# Side-chain swaps in a minibinder against 14-3-3 epsilon

The target is a sequence from tyrosine 3-monooxygenase/tryptophan 5-monooxygenase activation protein epsilon, or 14-3-3 epsilon. Its site is a largely helical surface, with hydrophobic residues bordered by basic side chains and a loop.

Target sequence: MDDREDLVYQAKLAEQAERYDEMVESMKKVAGMDVELTVEERNLLSVAYKNVIGARRASWRIISSIEQKEENKGGEDKLKMIREYRQMVETELKLICCDILDVLDKHLIPAANTGKGTTTGTWLSLPQEMTGRRLQRIAWWLIKQLVILQ

Starting minibinder, 94 residues: SRLERQIRFVKMPMRITERLIRENARGKEMVQRGEREELERAIREGRSEEEIQAIRAEMTHAKNLMDLIMEVLETIMWPSQQKLKELEAELAAQ

The predicted pose of the binder on its target:
Amino acid sequence: MDDREDLVYQAKLAEQAERYDEMVESMKKVAGMDVELTVEERNLLSVAYKNVIGARRASWRIISSIEQKEENKGGEDKLKMIREYRQMVETELKLICCDILDVLDKHLIPAANTGKGTTTGTWLSLPQEMTGRRLQRIAWWLIKQLVILQ
Amino acid sequence: SRLERQIRFVKMPMRITERLIRENARGKEMVQRGEREELERAIREGRSEEEIQAIRAEMTHAKNLMDLIMEVLETIMWPSQQKLKELEAELAAQ
Repeated sequence: MDDREDLVYQAKLAEQAERYDEMVESMKKVAGMDVELTVEERNLLSVAYKNVIGARRASWRIISSIEQKEENKGGEDKLKMIREYRQMVETELKLICCDILDVLDKHLIPAANTGKGTTTGTWLSLPQEMTGRRLQRIAWWLIKQLVILQ
Repeated sequence: SRLERQIRFVKMPMRITERLIRENARGKEMVQRGEREELERAIREGRSEEEIQAIRAEMTHAKNLMDLIMEVLETIMWPSQQKLKELEAELAAQ
């Protein structure tokens, strides 16, 4: 699947099928091409990552709840396995966050600051520009936190 | 005092992250409000369907971008909360 249009269509199919890991894979290939992302492509990329990280956070919450119940019951036999599973989910979350920060820094935040992909001469006021700068500051902070956590 | 320094080291980034979460949420509301006003104006002015759909696409993009950033901010808070809990328990045991 080397054609940009085919990759975008594949991402749309993956979205309809709720296969968000595949959706991310397809849109990362599009983002790796040497052409700026369209608004539609930026949307697909953001939606894909939002769903992937959201599902992992939901998994993490479930495992943490299971761990708490087992601790309350004094079930030491199972706690080792539960904790190993939680650590696996946490590792996946860290990797996903790193991927998202890379994509934000390279493709999503710079494009949000331009506004040139829509209507000529109708750039909205200061709040959108301030939002882009605010998002850049947030991304820089997140990069520092993930480096420290490693 | 080493343990107290470790606690301060964790707490300061957590406070900043909490502030960024609030700023991101407020910024989202401000951007969405401004974009709705732009959309309403474009419709009143009778701009083309293509132009209106482009505005809607930008509105969707901005929302999804800020929601994605929120997901990352909230994900980062958990390890810091756990580390702080461990450090405070260790301090209380001294």

The binder lays its second helix along the site, while its first helix meets target Ile138 and Trp141. All structures and outcomes here come from computational prediction rather than from an assay. Each variant is compared with the parent, the best design up to that point.

## Trp78Met

Binder Trp78, in the second helix, rests against target Trp60. When it is swapped for methionine, the predicted result is enhanced binding. Met78 keeps that contact and adds target Arg57, and the pose shifts to bring binder Leu65, Leu73 and Ile76 against target Ile109, Ile143 and Val147, respectively. A slimmer, flexible side chain may let the helix settle more closely. This variant becomes the parent.

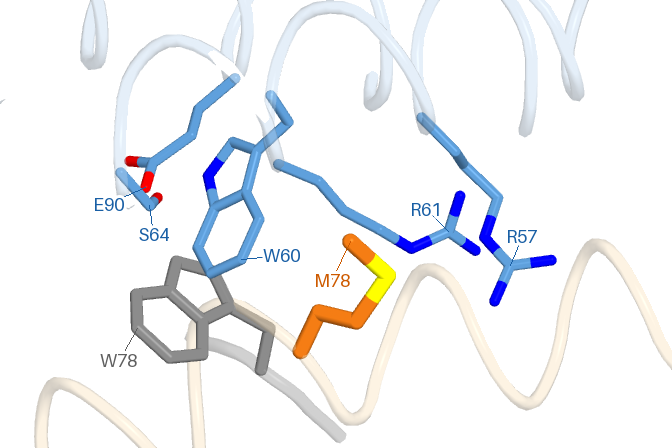
Trp78Met near target Arg57 and Trp60, with the old side chain gray, the new one orange and target residues blue. The close-ups each come from a single predicted structure, whose polar contacts are dashed; the discussion ignores those that don't recur across predictions.

## Glu58Lys/Asn64Asp

In the second helix, Glu58 forms a salt bridge with target Arg42, and Asn64 hydrogen-bonds to target Asn43 and Lys50. The double swap is predicted to reduce affinity. Asp64 keeps the Asn43 bond and pairs with Lys50, but Lys58 finds no stable partner, and binder His61 loses its hydrogen bonds as the pose moves. Repulsion between Lys58 and Arg42 is plausible, although neither swap is isolated. The parent stays.

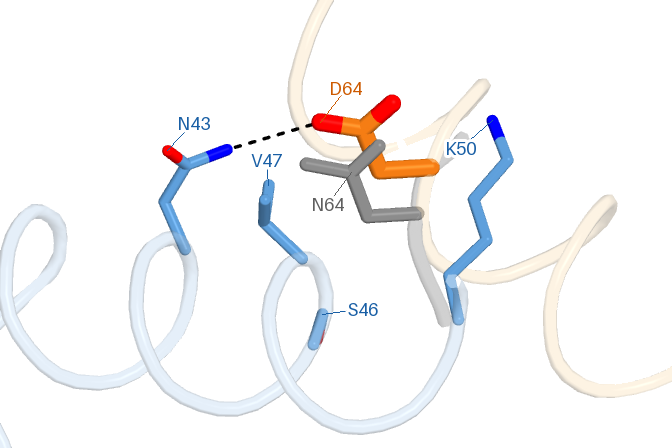
Asn64Asp beside target Asn43, Ser46, Val47 and Lys50.

## Arg26Met/Leu68Val

First-helix Arg26 only grazes target Met130, whereas second-helix Leu68 sits among target Ser46, Tyr49, Lys50 and Ile100. These swaps make for a worse predicted binder and are dropped. Met26 has no lasting contact, Val68 no longer reaches Tyr49, and the three hydrophobic contacts gained elsewhere with Trp78Met disappear. Valine, shorter and less suited to a helix, probably fills this central position poorly, though both swaps could contribute.

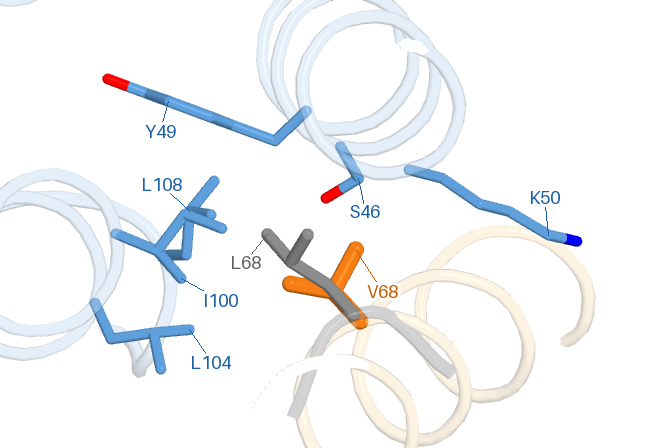
Leu68Val among target Ser46, Tyr49, Lys50 and Ile100.

## Glu58Leu/Met66Phe

Binder Glu58 pairs with target Arg42, while Met66, further along the helix, has no regular partner. The swaps have a neutral influence on modelled binding and are not kept. Leu58 brushes target Val39, Leu124 and Gln128, and Phe66 meets target Thr131. The shifted pose trades some hydrophobic contacts for others, so gains and losses may cancel.

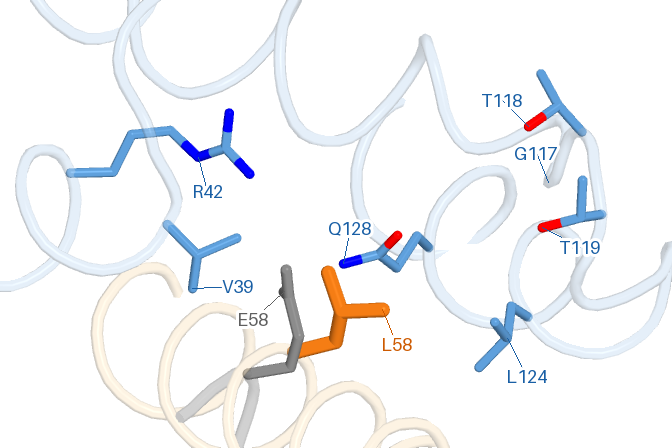
Glu58Leu near target Val39, Arg42, Leu124 and Gln128.

## His61Ala

Second-helix His61 lies against target Arg42, hydrogen-bonds to it and makes a backbone hydrogen bond with target Asn43. Changing it to alanine has no net effect on predicted binding. Ala61 touches Asn43, and binder Val31 and Ala62 move against target Thr120, perhaps offsetting the lost bonds. The parent is retained.

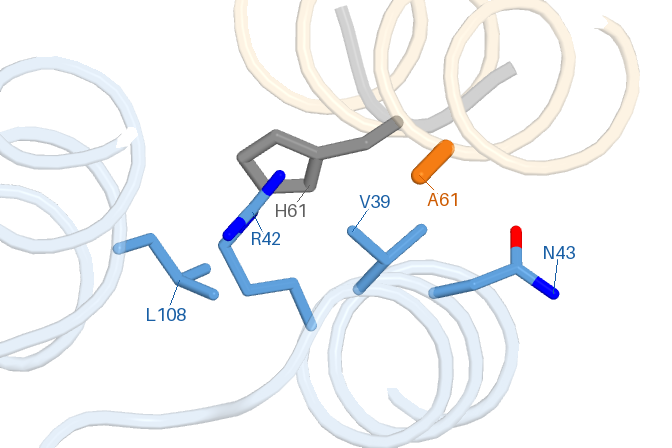
His61Ala beside target Val39, Arg42 and Asn43.

## Arg26Asn

Binder Arg26 makes only glancing contact with target Met130. The asparagine variant is computed to be affinity-neutral and is set aside. Asn26 has no persistent contact. Since the arginine appears dispensable, Leu68Val becomes the likelier cause of the loss with Arg26Met/Leu68Val.

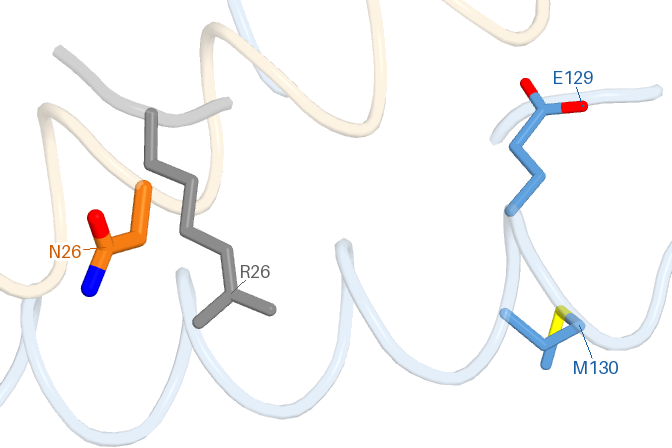
Arg26Asn near target Glu129 and Met130.

## Leu3Ile/Ala62Glu

First-helix Leu3 does not engage the target, and second-helix Ala62 just reaches target Thr122. The pair leaves predicted binding about the same, and the parent stands. Ile3 remains free, while Glu62 skims target Gly121, Thr122 and Trp123. Both swaps seem too peripheral to matter.

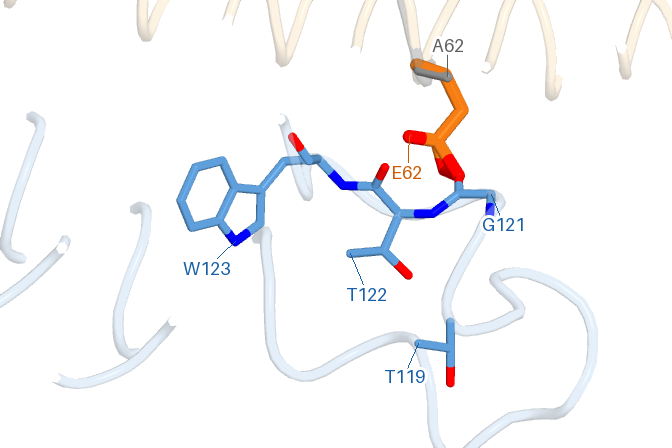
Ala62Glu beside target Gly121, Thr122 and Trp123.

## Met66Tyr/Pro79Leu

Binder Met66 lacks a stable contact, and Pro79, later in the second helix, lies against target Glu90. Together the swaps are predicted to favor binding. Leu79 contacts target Glu90, Lys94 and Leu146, whereas Tyr66 only grazes target Leu126 and Met130. The pose shifts, bringing the first helix against target Ile138 and Trp141, while binder Glu58 and His61 lose their polar bonds to target Arg42.

Leucine adds nonpolar surface and restores the backbone amide hydrogen that proline lacks, which may steady the helix. However, neither swap is tested alone, so the gain belongs to the pair. This variant becomes the parent.

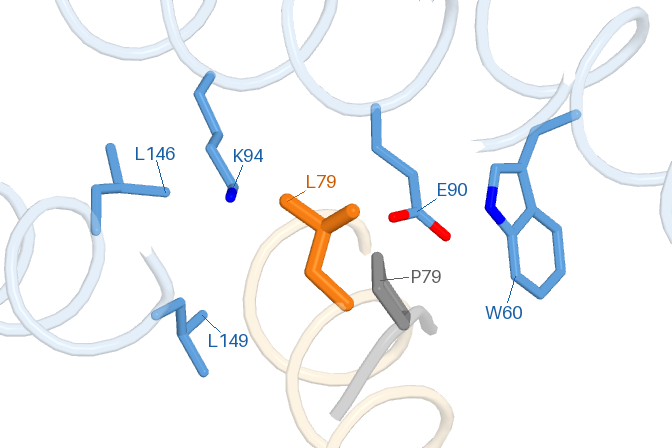
Pro79Leu among target Glu90, Lys94 and Leu146.

## Lys83Trp

Late in the second helix, Lys83 leans on target Leu149. With tryptophan in its place, no net change in binding is predicted. Trp83 spans target Leu146, Leu149 and Gln150, but contacts elsewhere lapse, including the hydrogen bond from binder Asn64 to target Asn43. The larger ring may simply redistribute contact, and it is not kept.

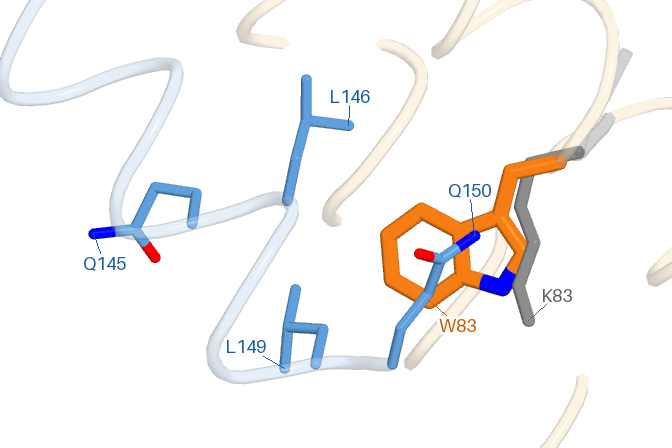
Lys83Trp near target Leu146, Leu149 and Gln150.

## Glu35Leu

First-helix Glu35 has no consistent target partner. The leucine variant is affinity-neutral in the model, although Leu35 now lies against target Thr120 and Trp123. Packing against this loop region may be worth little. The parent is unchanged.

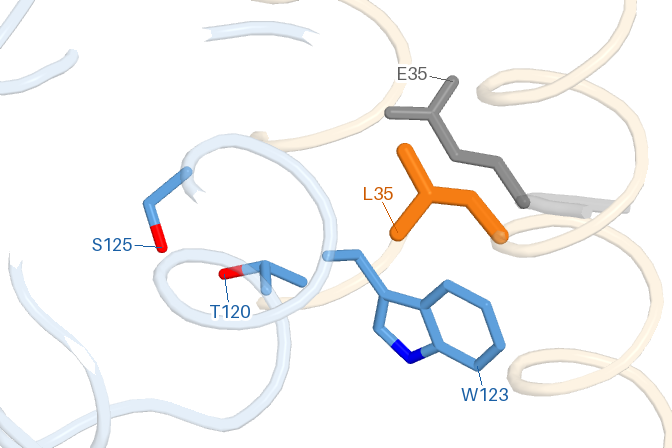
Glu35Leu beside target Thr120, Trp123 and Ser125.

## Val31Leu

One helical turn earlier, binder Val31 contacts target Leu126. Leucine makes for an essentially unchanged predicted binder and is not adopted. Leu31 meets target Trp123 instead, apparently exchanging one hydrophobic contact for another of similar value.

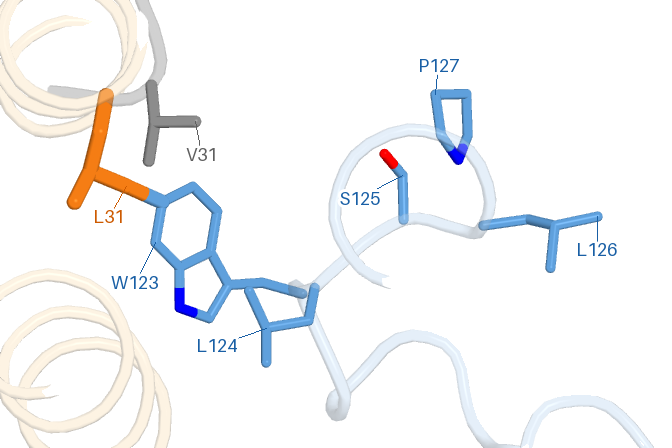
Val31Leu near target Trp123 and Leu126.

## Glu35Leu/His61Ala

Binder Glu35 is unengaged, while His61 still rests on target Arg42 and keeps its backbone bond with target Asn43. Combining the swaps has a neutral influence on computed binding. Leu35 brushes target Leu124, and Ala61 contacts Asn43. As with the single swaps, neither original side chain appears essential. The parent stays.

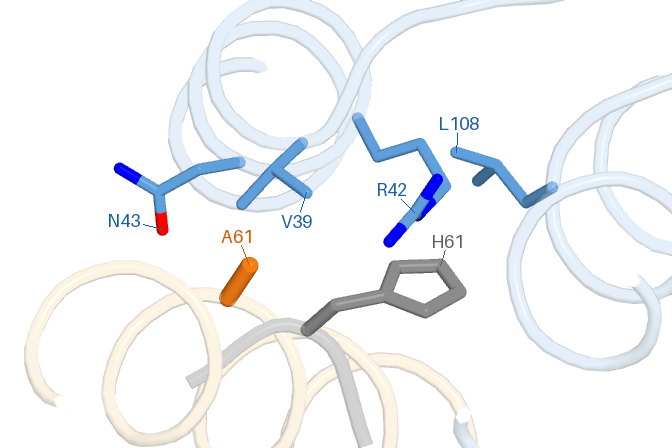
His61Ala with target Arg42, Asn43 and Leu108.

## Glu35Gln/Glu58Tyr

In the parent, Glu35 lacks a partner and Glu58 only skims target Val39, Arg42 and Thr119. Changing both has no net predicted effect. Gln35 meets target Trp123, and Tyr58 covers target Val39, Thr120 and Trp123, but binder Val31 leaves target Leu126. Extra contact around the loop again seems to add little, and neither swap is kept.

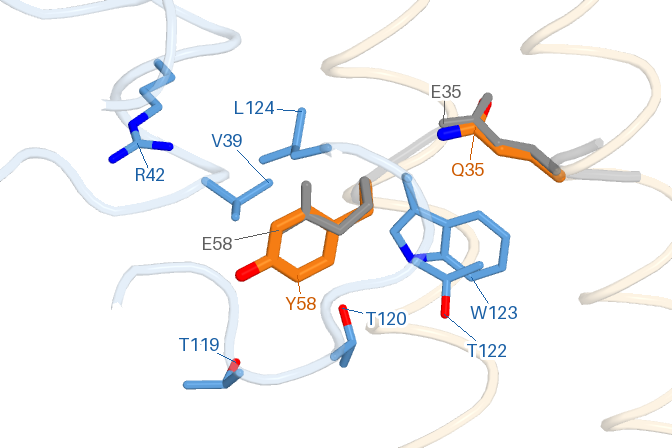
Glu35Gln/Glu58Tyr near target Val39, Thr120 and Trp123.

## Glu58Asn

Binder Glu58, loosely touching target Val39, Arg42 and Thr119, is here swapped alone. The asparagine variant is expected to be affinity-neutral. Asn58 hydrogen-bonds to target Thr120, which may do little more than replace a bond to water. The parent stands.

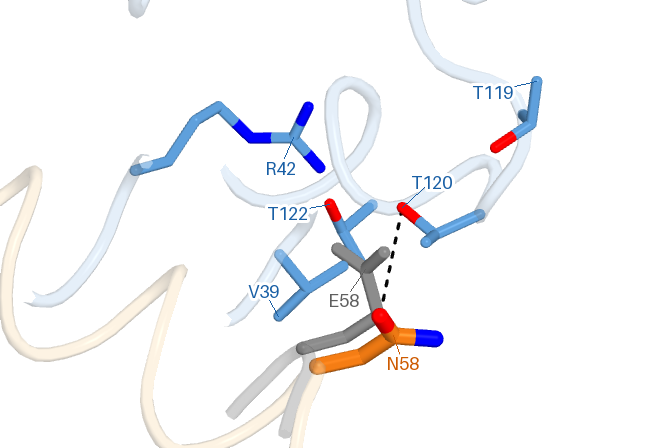
Glu58Asn beside target Arg42, Thr119 and Thr120.

## Glu58Leu

The same lightly engaged glutamate, beside target Val39 and Arg42, becomes leucine. This gives a binder of similar predicted strength, which is not carried forward. Leu58 just reaches Val39, and binder Glu23 gains a salt bridge with target Arg134. Position 58 appears not to need a negative charge.

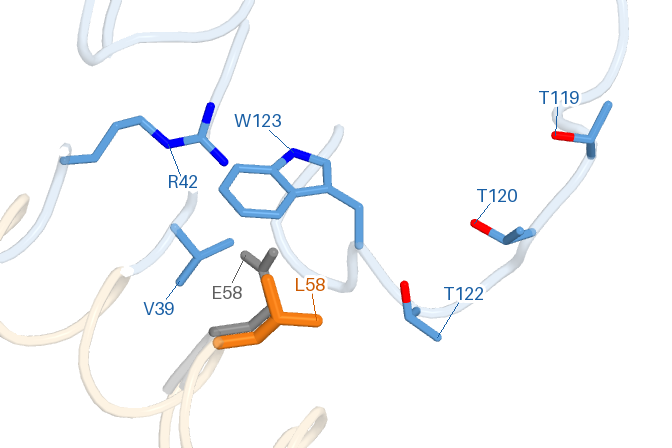
Glu58Leu near target Val39, Arg42 and Thr119.

## Glu71Gln

Second-helix Glu71 lies against target Ile53 and forms a salt bridge with target Arg57. Glutamine has a neutral influence on predicted binding. Gln71 loses the bridge but contacts target Lys50 and Ile53, and binder Glu58 pairs with target Arg42 again. These contacts may compensate for the lost charge. The parent is retained.

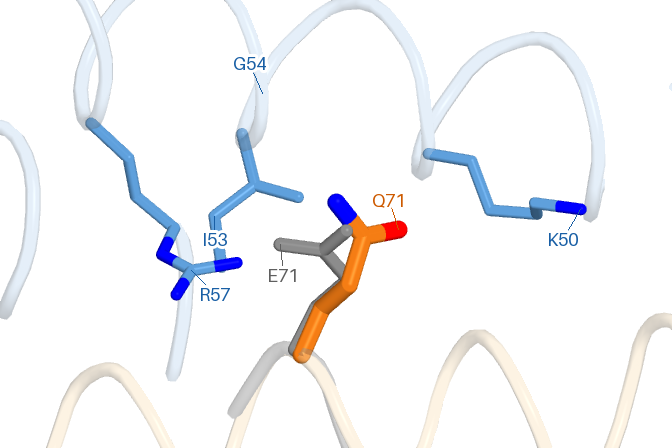
Glu71Gln among target Lys50, Ile53 and Arg57.

## The resulting design and its interface

The best design carries Met66Tyr/Trp78Met/Pro79Leu. It is predicted to bind far better than the start, and its interface is modelled with confidence.

Final sequence: SRLERQIRFVKMPMRITERLIRENARGKEMVQRGEREELERAIREGRSEEEIQAIRAEMTHAKNLYDLIMEVLETIMMLSQQKLKELEAELAAQ

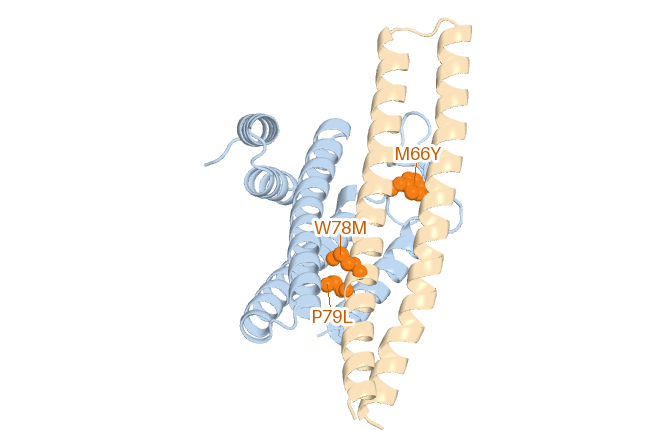
The final complex, with the target pale blue, the binder pale orange and the Met66Tyr/Trp78Met/Pro79Leu side chains as orange spheres.

The predictions favor an aliphatic face on the binder's second helix, where Leu65, Leu68, Ile69, Val72 and Ile76 cover a target patch that includes Ile100, Leu104, Leu108 and Leu142. First-helix Pro13, Ile16 and Leu20 add packing against target Trp141 and Ile138. Along the polar border, binder Asn64 and Asp67 engage target Lys50, and binder Glu71, Glu74 and Thr75 engage target Arg57. Most of these roles rest on modelled contacts alone, and the charge at 71 appears dispensable.

Among the swaps, the predictions prefer flexible methionine to tryptophan at binder position 78, and helix-compatible leucine at 79 together with tyrosine at 66. They disfavor the variant that shortens Leu68 to valine and the pairing of Lys58 with Asp64, though neither loss is traced to one swap. Binder positions 31, 35, 58, 61 and 83 tolerate other side chains, but added contact there brings no clear predicted gain.